The target is a protease inhibitor protein from Cucumis, with this sequence: MAEESAQRKTRWPELVFVNFCTAARIIEKENPDVKAIKILVDSPRIQNFDISRVWVDCNIEERVVKVPSVG

The starting binder is a nanobody, numbered sequentially along its chain: EVQLVESGGGLVQPGGSLRLSCAASGFFKYDYTMSWVRQAPGKGLEWVAVIIALKDIADYVDSVKGRFTISRDNAKKSLYLQMNSLRAEDTAVYYCARVDVDEDTSDGGFTLVRGQGTLVTVSS

Predicted starting complex, target first:
């Protein structure tokens, strides 16, 4: 039987100030079960919890301005 | 607590070079991503460069790409900014900075821990 239990990374504090494209690549490589979704900081978003989603809050220059995390 | 001390600033003519240093001391937690930010007279803080902990990946604000290079020496707990082809608009107080993540909040917020700064003046 295959054992598929693995610890997955859920927070990326090291990506604050990183360009979105670079950040998204790192996020999806380090947790292959999520999608990194660009969103402008302080904009409205769906409020549910989603284990397969990482909101990546960016400024207008597409630079990460909050710690990305699963949810 | 982490303490950061910047040095290497000064007066330089346009086209010149400077190398800034940042000495870090005290106890570090897990996230050692370091950055340089600057504040020109009468303006807010501007992010300049970041080096991602453990990945040796660097990124820069567009206005300094190709001219500035961020680097670090983990054994010396030091961060550097090599600044070449300096322009008058690079005049600012430069701070090295570390993101300090508040684990008690779920909003992704952080605090920017920085030193006292070092003044760079680019003038004819």
């Amino acid at each position: 039987m295959a054992e598929e239990s693995a610890q997955r990374k859920t927070r990326w504090p090291e990506l604050v100030f990183v360009n979105f494209c670079t950040a998204a690549r790192i996020i999806e490589k380090e947790n292959p079960d999520v999608k990194a979704i660009k969103i402008l900081v302080d904009s409205p978003r769906i409020q549910n919890f989603d284990i397969s989603r990482v909101w990546v809050d960016c400024n207008i220059e597409e630079r990460v301005v909050k710690v990305p995390s699963v949810g | 607590e982490v303490q950061l001390v910047e040095s290497g600033g000064g007066l330089v003519q346009p086209g010149g070079s400077l190398r800034l240093s940042c000495a870090a001391s005290g106890f570090f937690k897990y996230d050692y991503t370091m950055s340089w930010v600057r504040q020109a007279p009468g303006k807010g803080l501007e992010w300049v460069a970041v080096i991602i902990a453990l990945k040796d990946i660097a990124d820069y604000v567009d206005s300094v790409k190709g001219r500035f290079t961020i680097s670090r020496d983990n054994a010396k707990k030091s961060l550097y900014l090599q600044m070449n082809s300096l322009r008058a608009e690079d005049t600012a107080v430069y701070y090295c900075a570390r993101v300090d993540v508040d684990e008690d909040t779920s909003d992704g917020g952080f605090t920017l821990v920085r030193g006292q700064g070092t003044l760079v003046t680019v003038s004819s």

Every structure and every change in binding described here is a computed prediction, not a measurement.

Would you expect F110L to destabilise the binder–target complex? Yes, the complex is likely destabilised. In the binder's CDR3, Phe110 rests against the target's Val16 and Phe17, and with leucine there the binder cannot be placed reliably. A smaller aliphatic side chain may cover this hydrophobic patch less well than a ring. The starting sequence remains our working design.

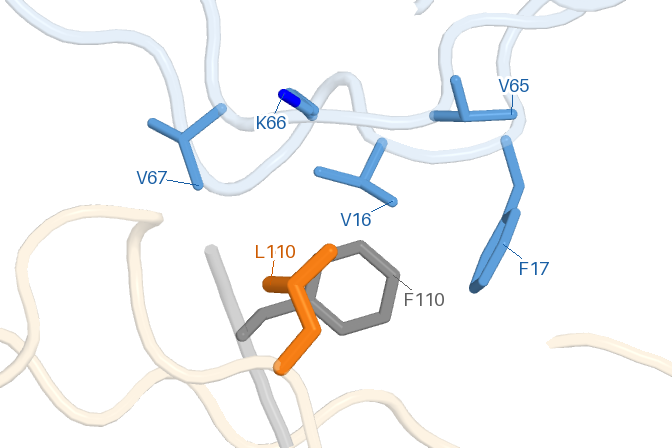
F110L near target Val16, Phe17 and Val65, with the old side chain gray, the new one orange and target residues blue. Here and below, any dashes link polar atoms that lie close in one sampled model; a bond that most other predictions lack is treated as absent in the text.

Is the effect of L54R with K55I on affinity positive, negative, or null? About null, by prediction, so neither is kept. In CDR2, Ile55 preserves the contact with target Ile26 but gives up lysine's salt bridge to Glu30. Arg54, replacing a leucine with no lasting contact, bridges to target Glu14 and Glu30, and takes over as the positive charge near target Lys9. Moving the charge along by one residue may be an even trade.

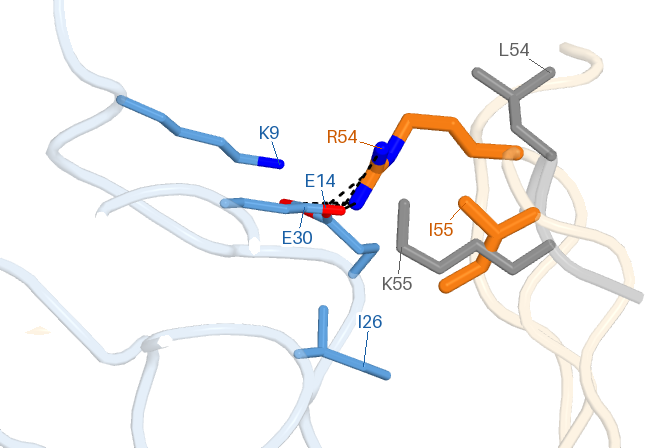
L54R and K55I with target Lys9, Glu14, Ile26 and Glu30.

Does a variant carrying I52R and F110Y bind more tightly than the working design? No, predicted binding is weaker, and we drop the pair. Ile52 in CDR2 normally lies against target Glu14 and Val18, and the variant gives no dependable structure for comparison. A long, charged arginine could be awkward there, but this step cannot separate its effect from the tyrosine's.

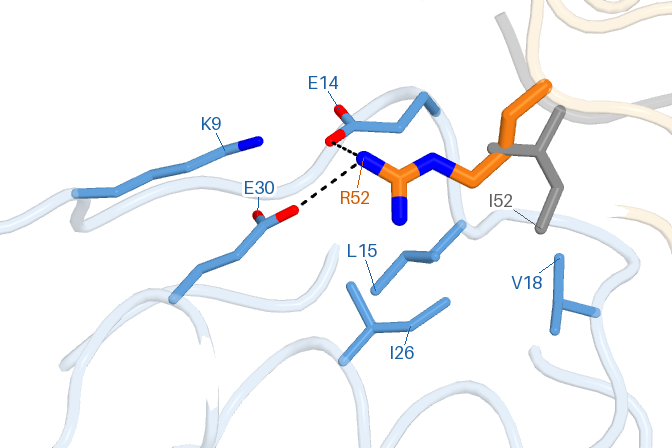
I52R among target residues including Glu14, Leu15 and Val18.

Would V101F hurt the binder's grip on the target? No, binding is expected to hold steady. Val101 in CDR3 touches target Pro13 and Val67; phenylalanine keeps Pro13 and exchanges Val67 for Arg11. Elsewhere, binder Asp59 loses its salt bridge to target Arg63, while binder Lys55 escapes the like charge of target Lys9. These shifts plausibly cancel, and valine stays.

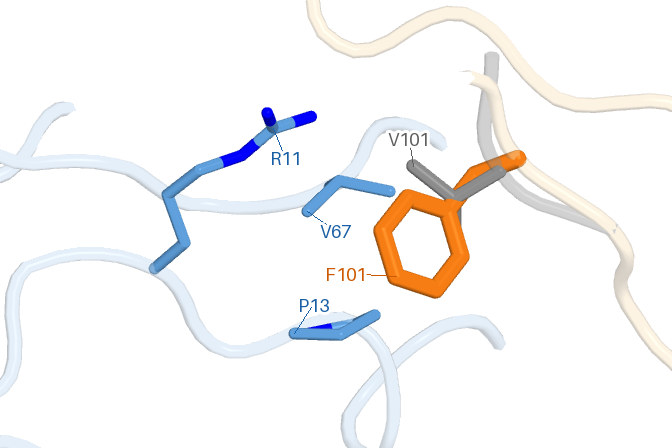
V101F beside target Arg11, Pro13 and Val67.

Would the V50F variant bind less well than the working design? No, about as well in the prediction. Either side chain at this CDR2 position meets target Val18. Binder Lys55 and Phe110 gain some packing, while Thr33 loses some and Asp59 gives up its salt bridge. The extra bulk seems to bring no net benefit, and we keep Val50.

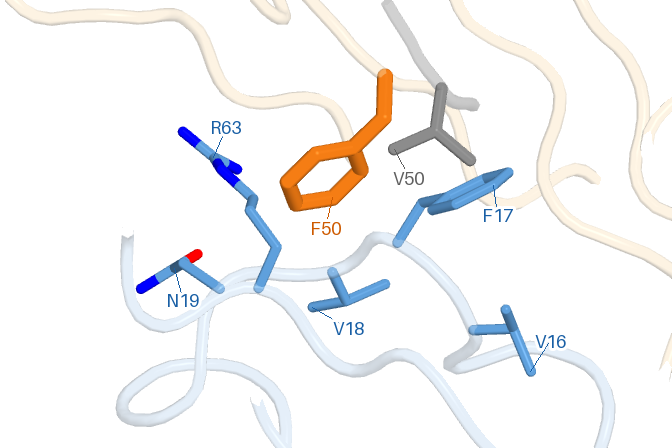
V50F with target Phe17, Val18, Asn19 and Arg63.

Would you expect L54G to destabilise the complex? No, it is likely stabilised by a large margin, and this variant becomes the working design. Neither leucine nor glycine at this CDR2 position holds a contact with the target, so the gains appear elsewhere. Framework Trp47 now hydrogen-bonds to the backbone of target Phe17, binder Lys55 reaches target Glu14, and binder Phe110 reaches target Val65. Glycine permits backbone angles that other residues resist, which may let the loop settle and the whole binder sit closer.

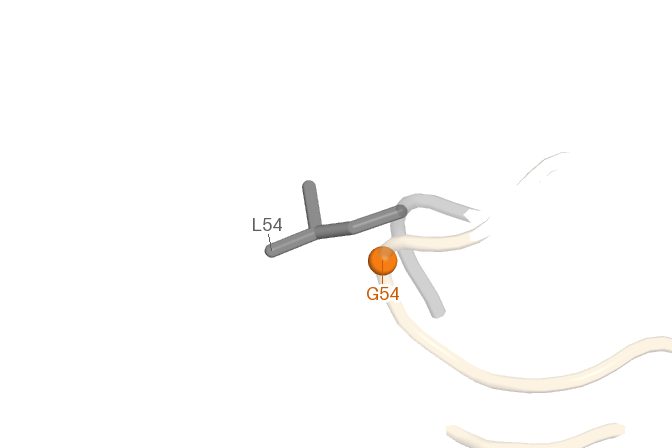
L54G, with no target residue near enough to be drawn.

Is the effect of F110I on affinity positive, negative, or null? The computed effect is negative, so Phe110 stays. Isoleucine keeps target Val16 and picks up Lys66 but lets go of Phe17 and Val65. Hydrogen bonds to the target backbone, from binder Trp47 and Gly108, also disappear. Together with the leucine result, this suggests that the site rewards an aromatic shape beyond mere hydrophobicity.

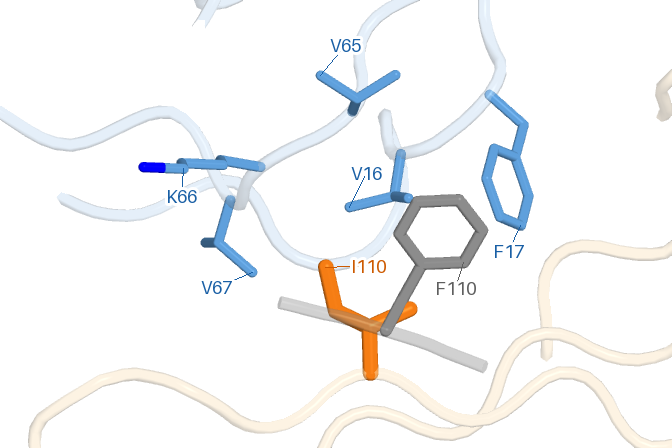
F110I against target Val16, Phe17, Val65 and Lys66.

With T33Y and G108I, does the binder hold the target more tightly? No, modelled binding is far weaker, and both are discarded. Thr33 in CDR1 hydrogen-bonds to the backbone of target Glu14, and Gly108 in CDR3 pairs backbone to backbone with target Val67. The variant has no trustworthy placement. Such close approaches probably leave little room for bulk, though either substitution could be responsible.

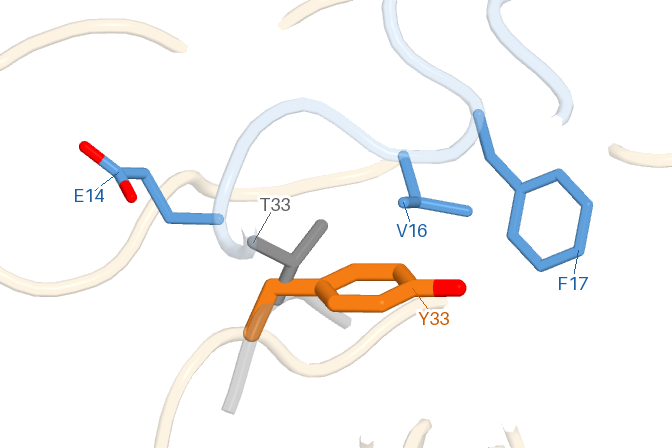
T33Y near target Glu14, Val16 and Phe17.

Would S35E with I52G hurt the binder's grip? Yes, the pair is predicted to weaken it greatly and is set aside. In the working design, Ser35 of CDR1 touches target Phe17, while Ile52 spans target Glu14, Leu15 and Val18. How the variant would sit is uncertain. Placing a charge against an aromatic ring and stripping away a packing side chain could each be costly.

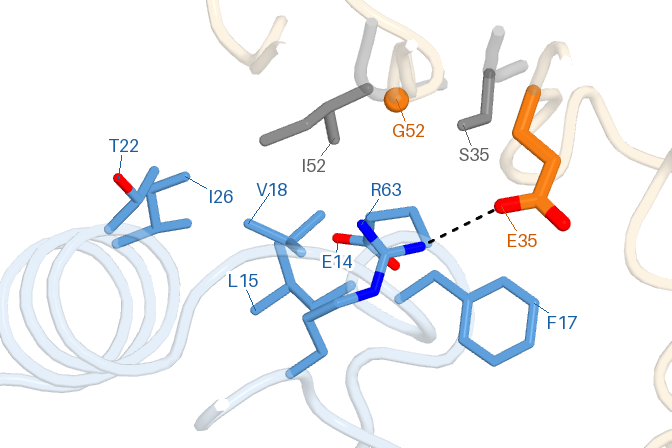
S35E and I52G with target Glu14, Leu15, Phe17 and Val18.

Would a variant with T33A and S106D bind less well than the working design? Yes, far less well by prediction, and we keep neither. Alanine lacks threonine's hydroxyl and only grazes target Glu14 and Val16, without the hydrogen bond. Binder Trp47 also loses its bond to target Phe17 and its contact with Arg63. Position 106 in CDR3 makes no persistent contact either way, so suspicion falls on Ala33, although the added charge cannot be cleared.

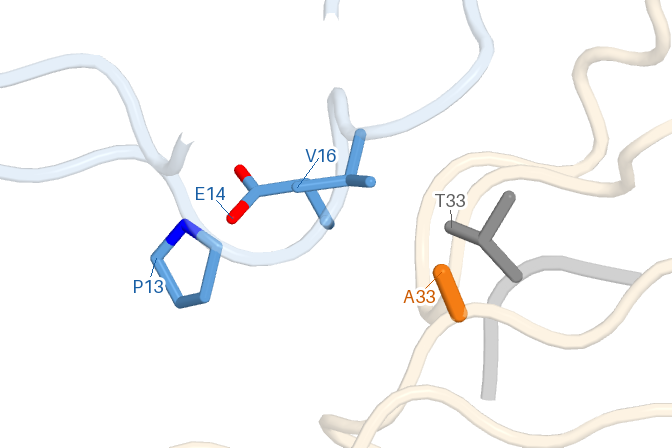
T33A beside target Pro13, Glu14 and Val16.

Should we expect V99F with S106T to destabilise the complex? Yes, it is likely much less stable, so the working design stands. At position 99 in CDR3, phenylalanine meets target Val16 and Phe17 just as valine does, and binder residue 106 remains disengaged. The contacts do not explain the loss; crowding by the larger ring is one possibility.

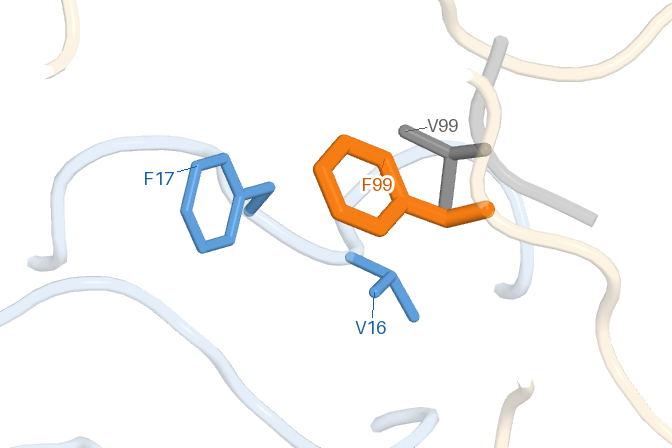
V99F against target Val16 and Phe17.

Is the combined effect of I57V and F110Y on affinity positive, negative, or null? Positive, the prediction says, and both enter the working design. Tyr110 retains the ring's contacts with target Val16, Phe17 and Val65, and binder Trp47 gains one with target Asn19. In CDR2, the shorter Val57 merely brushes target Thr22, Arg25 and Ile26, whereas isoleucine packs against Ile26. Tyrosine looks the likelier contributor, but this step does not isolate it, and no hydrogen bond appears for its hydroxyl.

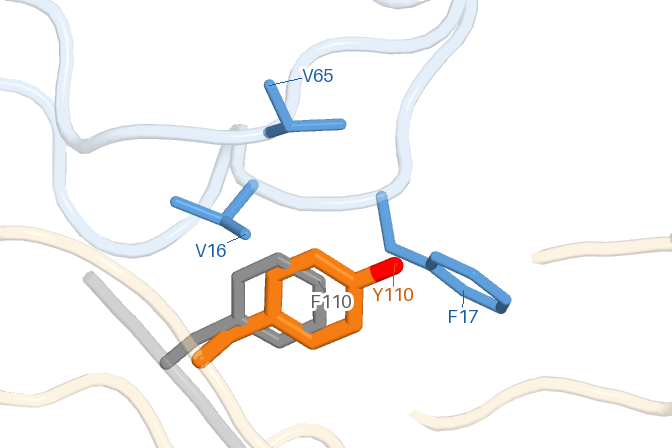
F110Y with target Val16, Phe17 and Val65.

Does the variant with K29V and V57I bind more tightly than the working design? Yes, it is predicted to, and both substitutions carry forward. Restoring Ile57 restores the packing against target Ile26, presumably through the reach of its extra carbon. Position 29 in CDR1 has no regular contact as lysine or valine, although removing its charge could help indirectly.

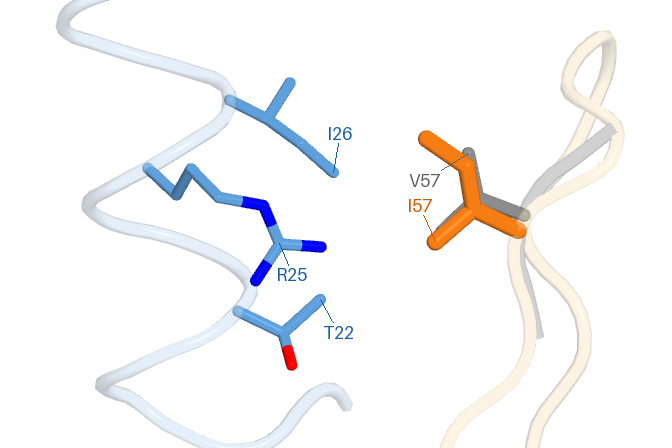
V57I beside target Thr22, Arg25 and Ile26.

Would T33V with V99T loosen the binder's grip? Yes, computed binding falls sharply, and neither is adopted. Val33 touches target Glu14 but cannot make threonine's hydrogen bond, while Thr99 keeps target Val16 and loses Phe17. Other binder residues lose packing against target Asn19 and Glu14. Because threonine and valine are so alike in shape, the likely lesson is that it matters where the hydroxyl sits.

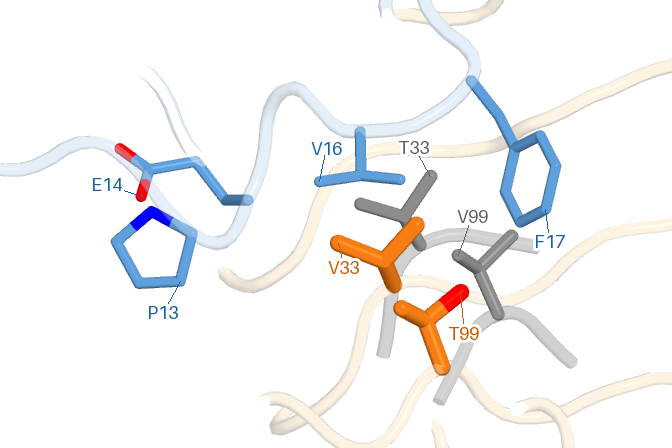
T33V and V99T with target Pro13, Glu14, Val16 and Phe17.

Would V99M with L112Y bind less well than the working design? Yes, much less well in the model, so we leave both behind. Met99 still meets target Val16 and Phe17, but Tyr112 in CDR3 abandons leucine's contact with Phe17. Binder Trp47 loses its hydrogen bond to that same residue, and binder Asp59 its packing against target Asn19. Larger side chains may disturb a snug fit.

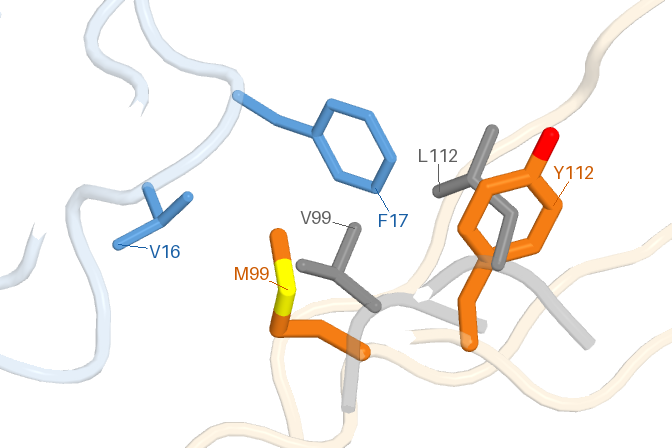
V99M and L112Y near target Val16 and Phe17.

Would you expect Y110P with L112I to destabilise the complex? Yes, it is likely destabilised severely, and the pair is rejected. Pro110 keeps target Val16 and Val65 but not Phe17. Although Ile112 still touches Phe17, binder Ser35 and framework Val37 no longer do. Much of the enclosure around that ring is gone, perhaps because proline both removes an aromatic partner and constrains the loop, though isoleucine may contribute.

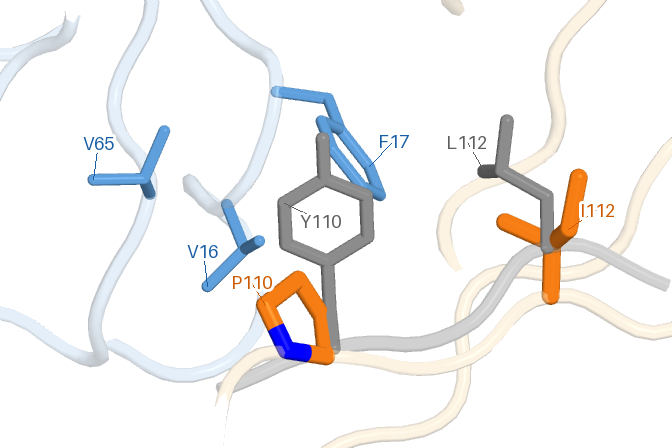
Y110P and L112I with target Val16, Phe17 and Val65.

Is the effect of S35M with D59N on affinity positive, negative, or null? Strongly negative, as computed, so nothing changes in the working design. Asp59 in CDR2 hydrogen-bonds to target Asn19 and Thr22; asparagine bonds to the Asn19 backbone and touches Val18, but loses Thr22. Met35 still meets target Phe17, as binder Val50 now does, yet binder Val37 loses that contact and Trp47 its hydrogen bond. Both a thinner polar network and crowding could be at work.

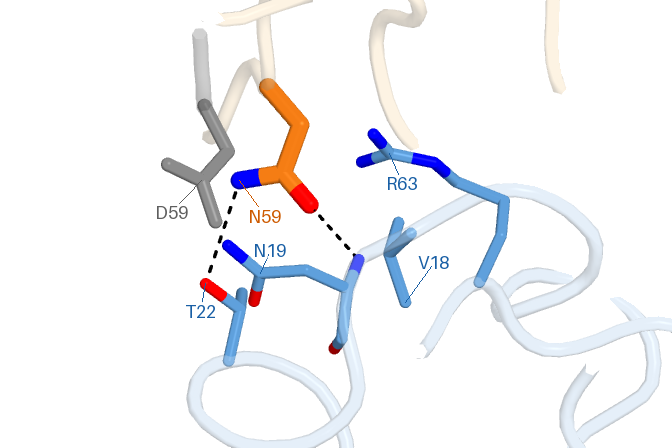
D59N among target Val18, Asn19, Thr22 and Arg63.

Does the E103L variant bind more tightly than the working design? No, predicted binding is essentially unchanged, and Glu103 stays. Both side chains at this CDR3 position lean on target Pro13, which suggests that the contact does not depend on charge.

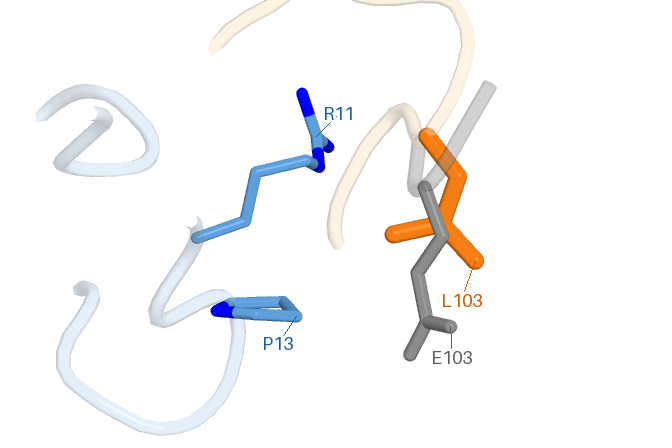
E103L beside target Arg11 and Pro13.

Would I52M with D59K hurt the binder's grip? Yes, it is expected to weaken greatly, and neither is retained. The variant cannot be positioned with confidence, so we reason from what it replaces. Flexible methionine may fit target Glu14, Leu15 and Val18 less neatly than branched isoleucine. Lysine cannot accept hydrogen bonds as aspartate does, and it might be repelled by target Arg63.

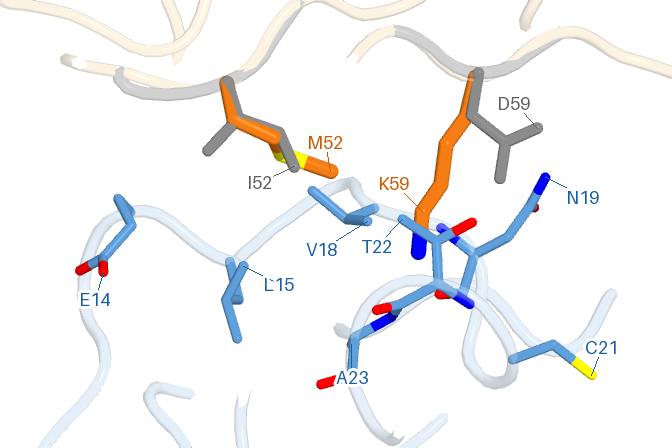
I52M and D59K laid onto the earlier design's pose, with target Glu14, Leu15, Val18, Asn19 and Thr22.

The best design overall thus differs from the start by K29V, L54G and F110Y. It is predicted to bind far better, with a confidently modelled interface, and has this sequence: EVQLVESGGGLVQPGGSLRLSCAASGFFVYDYTMSWVRQAPGKGLEWVAVIIAGKDIADYVDSVKGRFTISRDNAKKSLYLQMNSLRAEDTAVYYCARVDVDEDTSDGGYTLVRGQGTLVTVSS

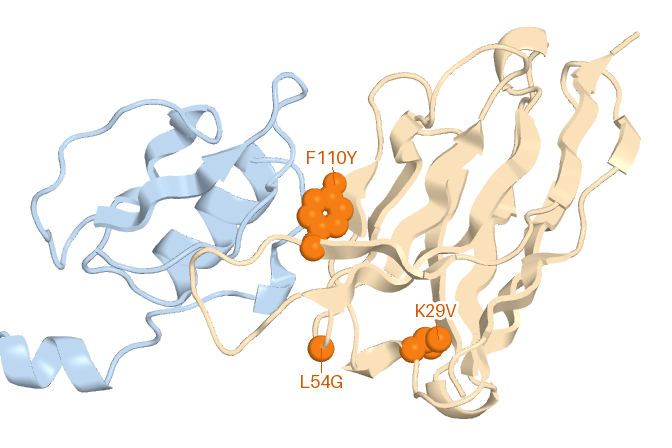
The final complex, with the target pale blue, the binder pale orange and side chains that differ from the start as orange spheres.

What, then, does this target want from a binder? The predictions favor a close, largely hydrophobic fit around its Val16 and Phe17. The binder supplies an aromatic ring at 110, a compact valine at 99 and leucine at 112, with Ser35, Val37 and Trp47 completing the wall around Phe17. Alongside, branched hydrophobic residues suit positions 52 and 57, covering target Val18 and Ile26 respectively.

They also favor well-placed polar groups: the hydroxyl of binder Thr33 for the backbone of target Glu14, binder Asp59 for target Asn19 and Thr22, and a positive CDR2 side chain facing target Glu14 and Glu30. Glycine at binder position 54 gives the clearest single gain, apparently through loop shape, while positions 50, 101 and 103 tolerate the substitutions tried without benefit.

And what should we avoid? The predictions count against non-aromatic residues at binder position 110. Less certainly, because the substitutions come in pairs, they count against extra bulk at 33, 35, 99, 108 or 112, losing the hydroxyl at 33 or adding one at 99, replacing Ile52, and removing or reversing the charge at 59.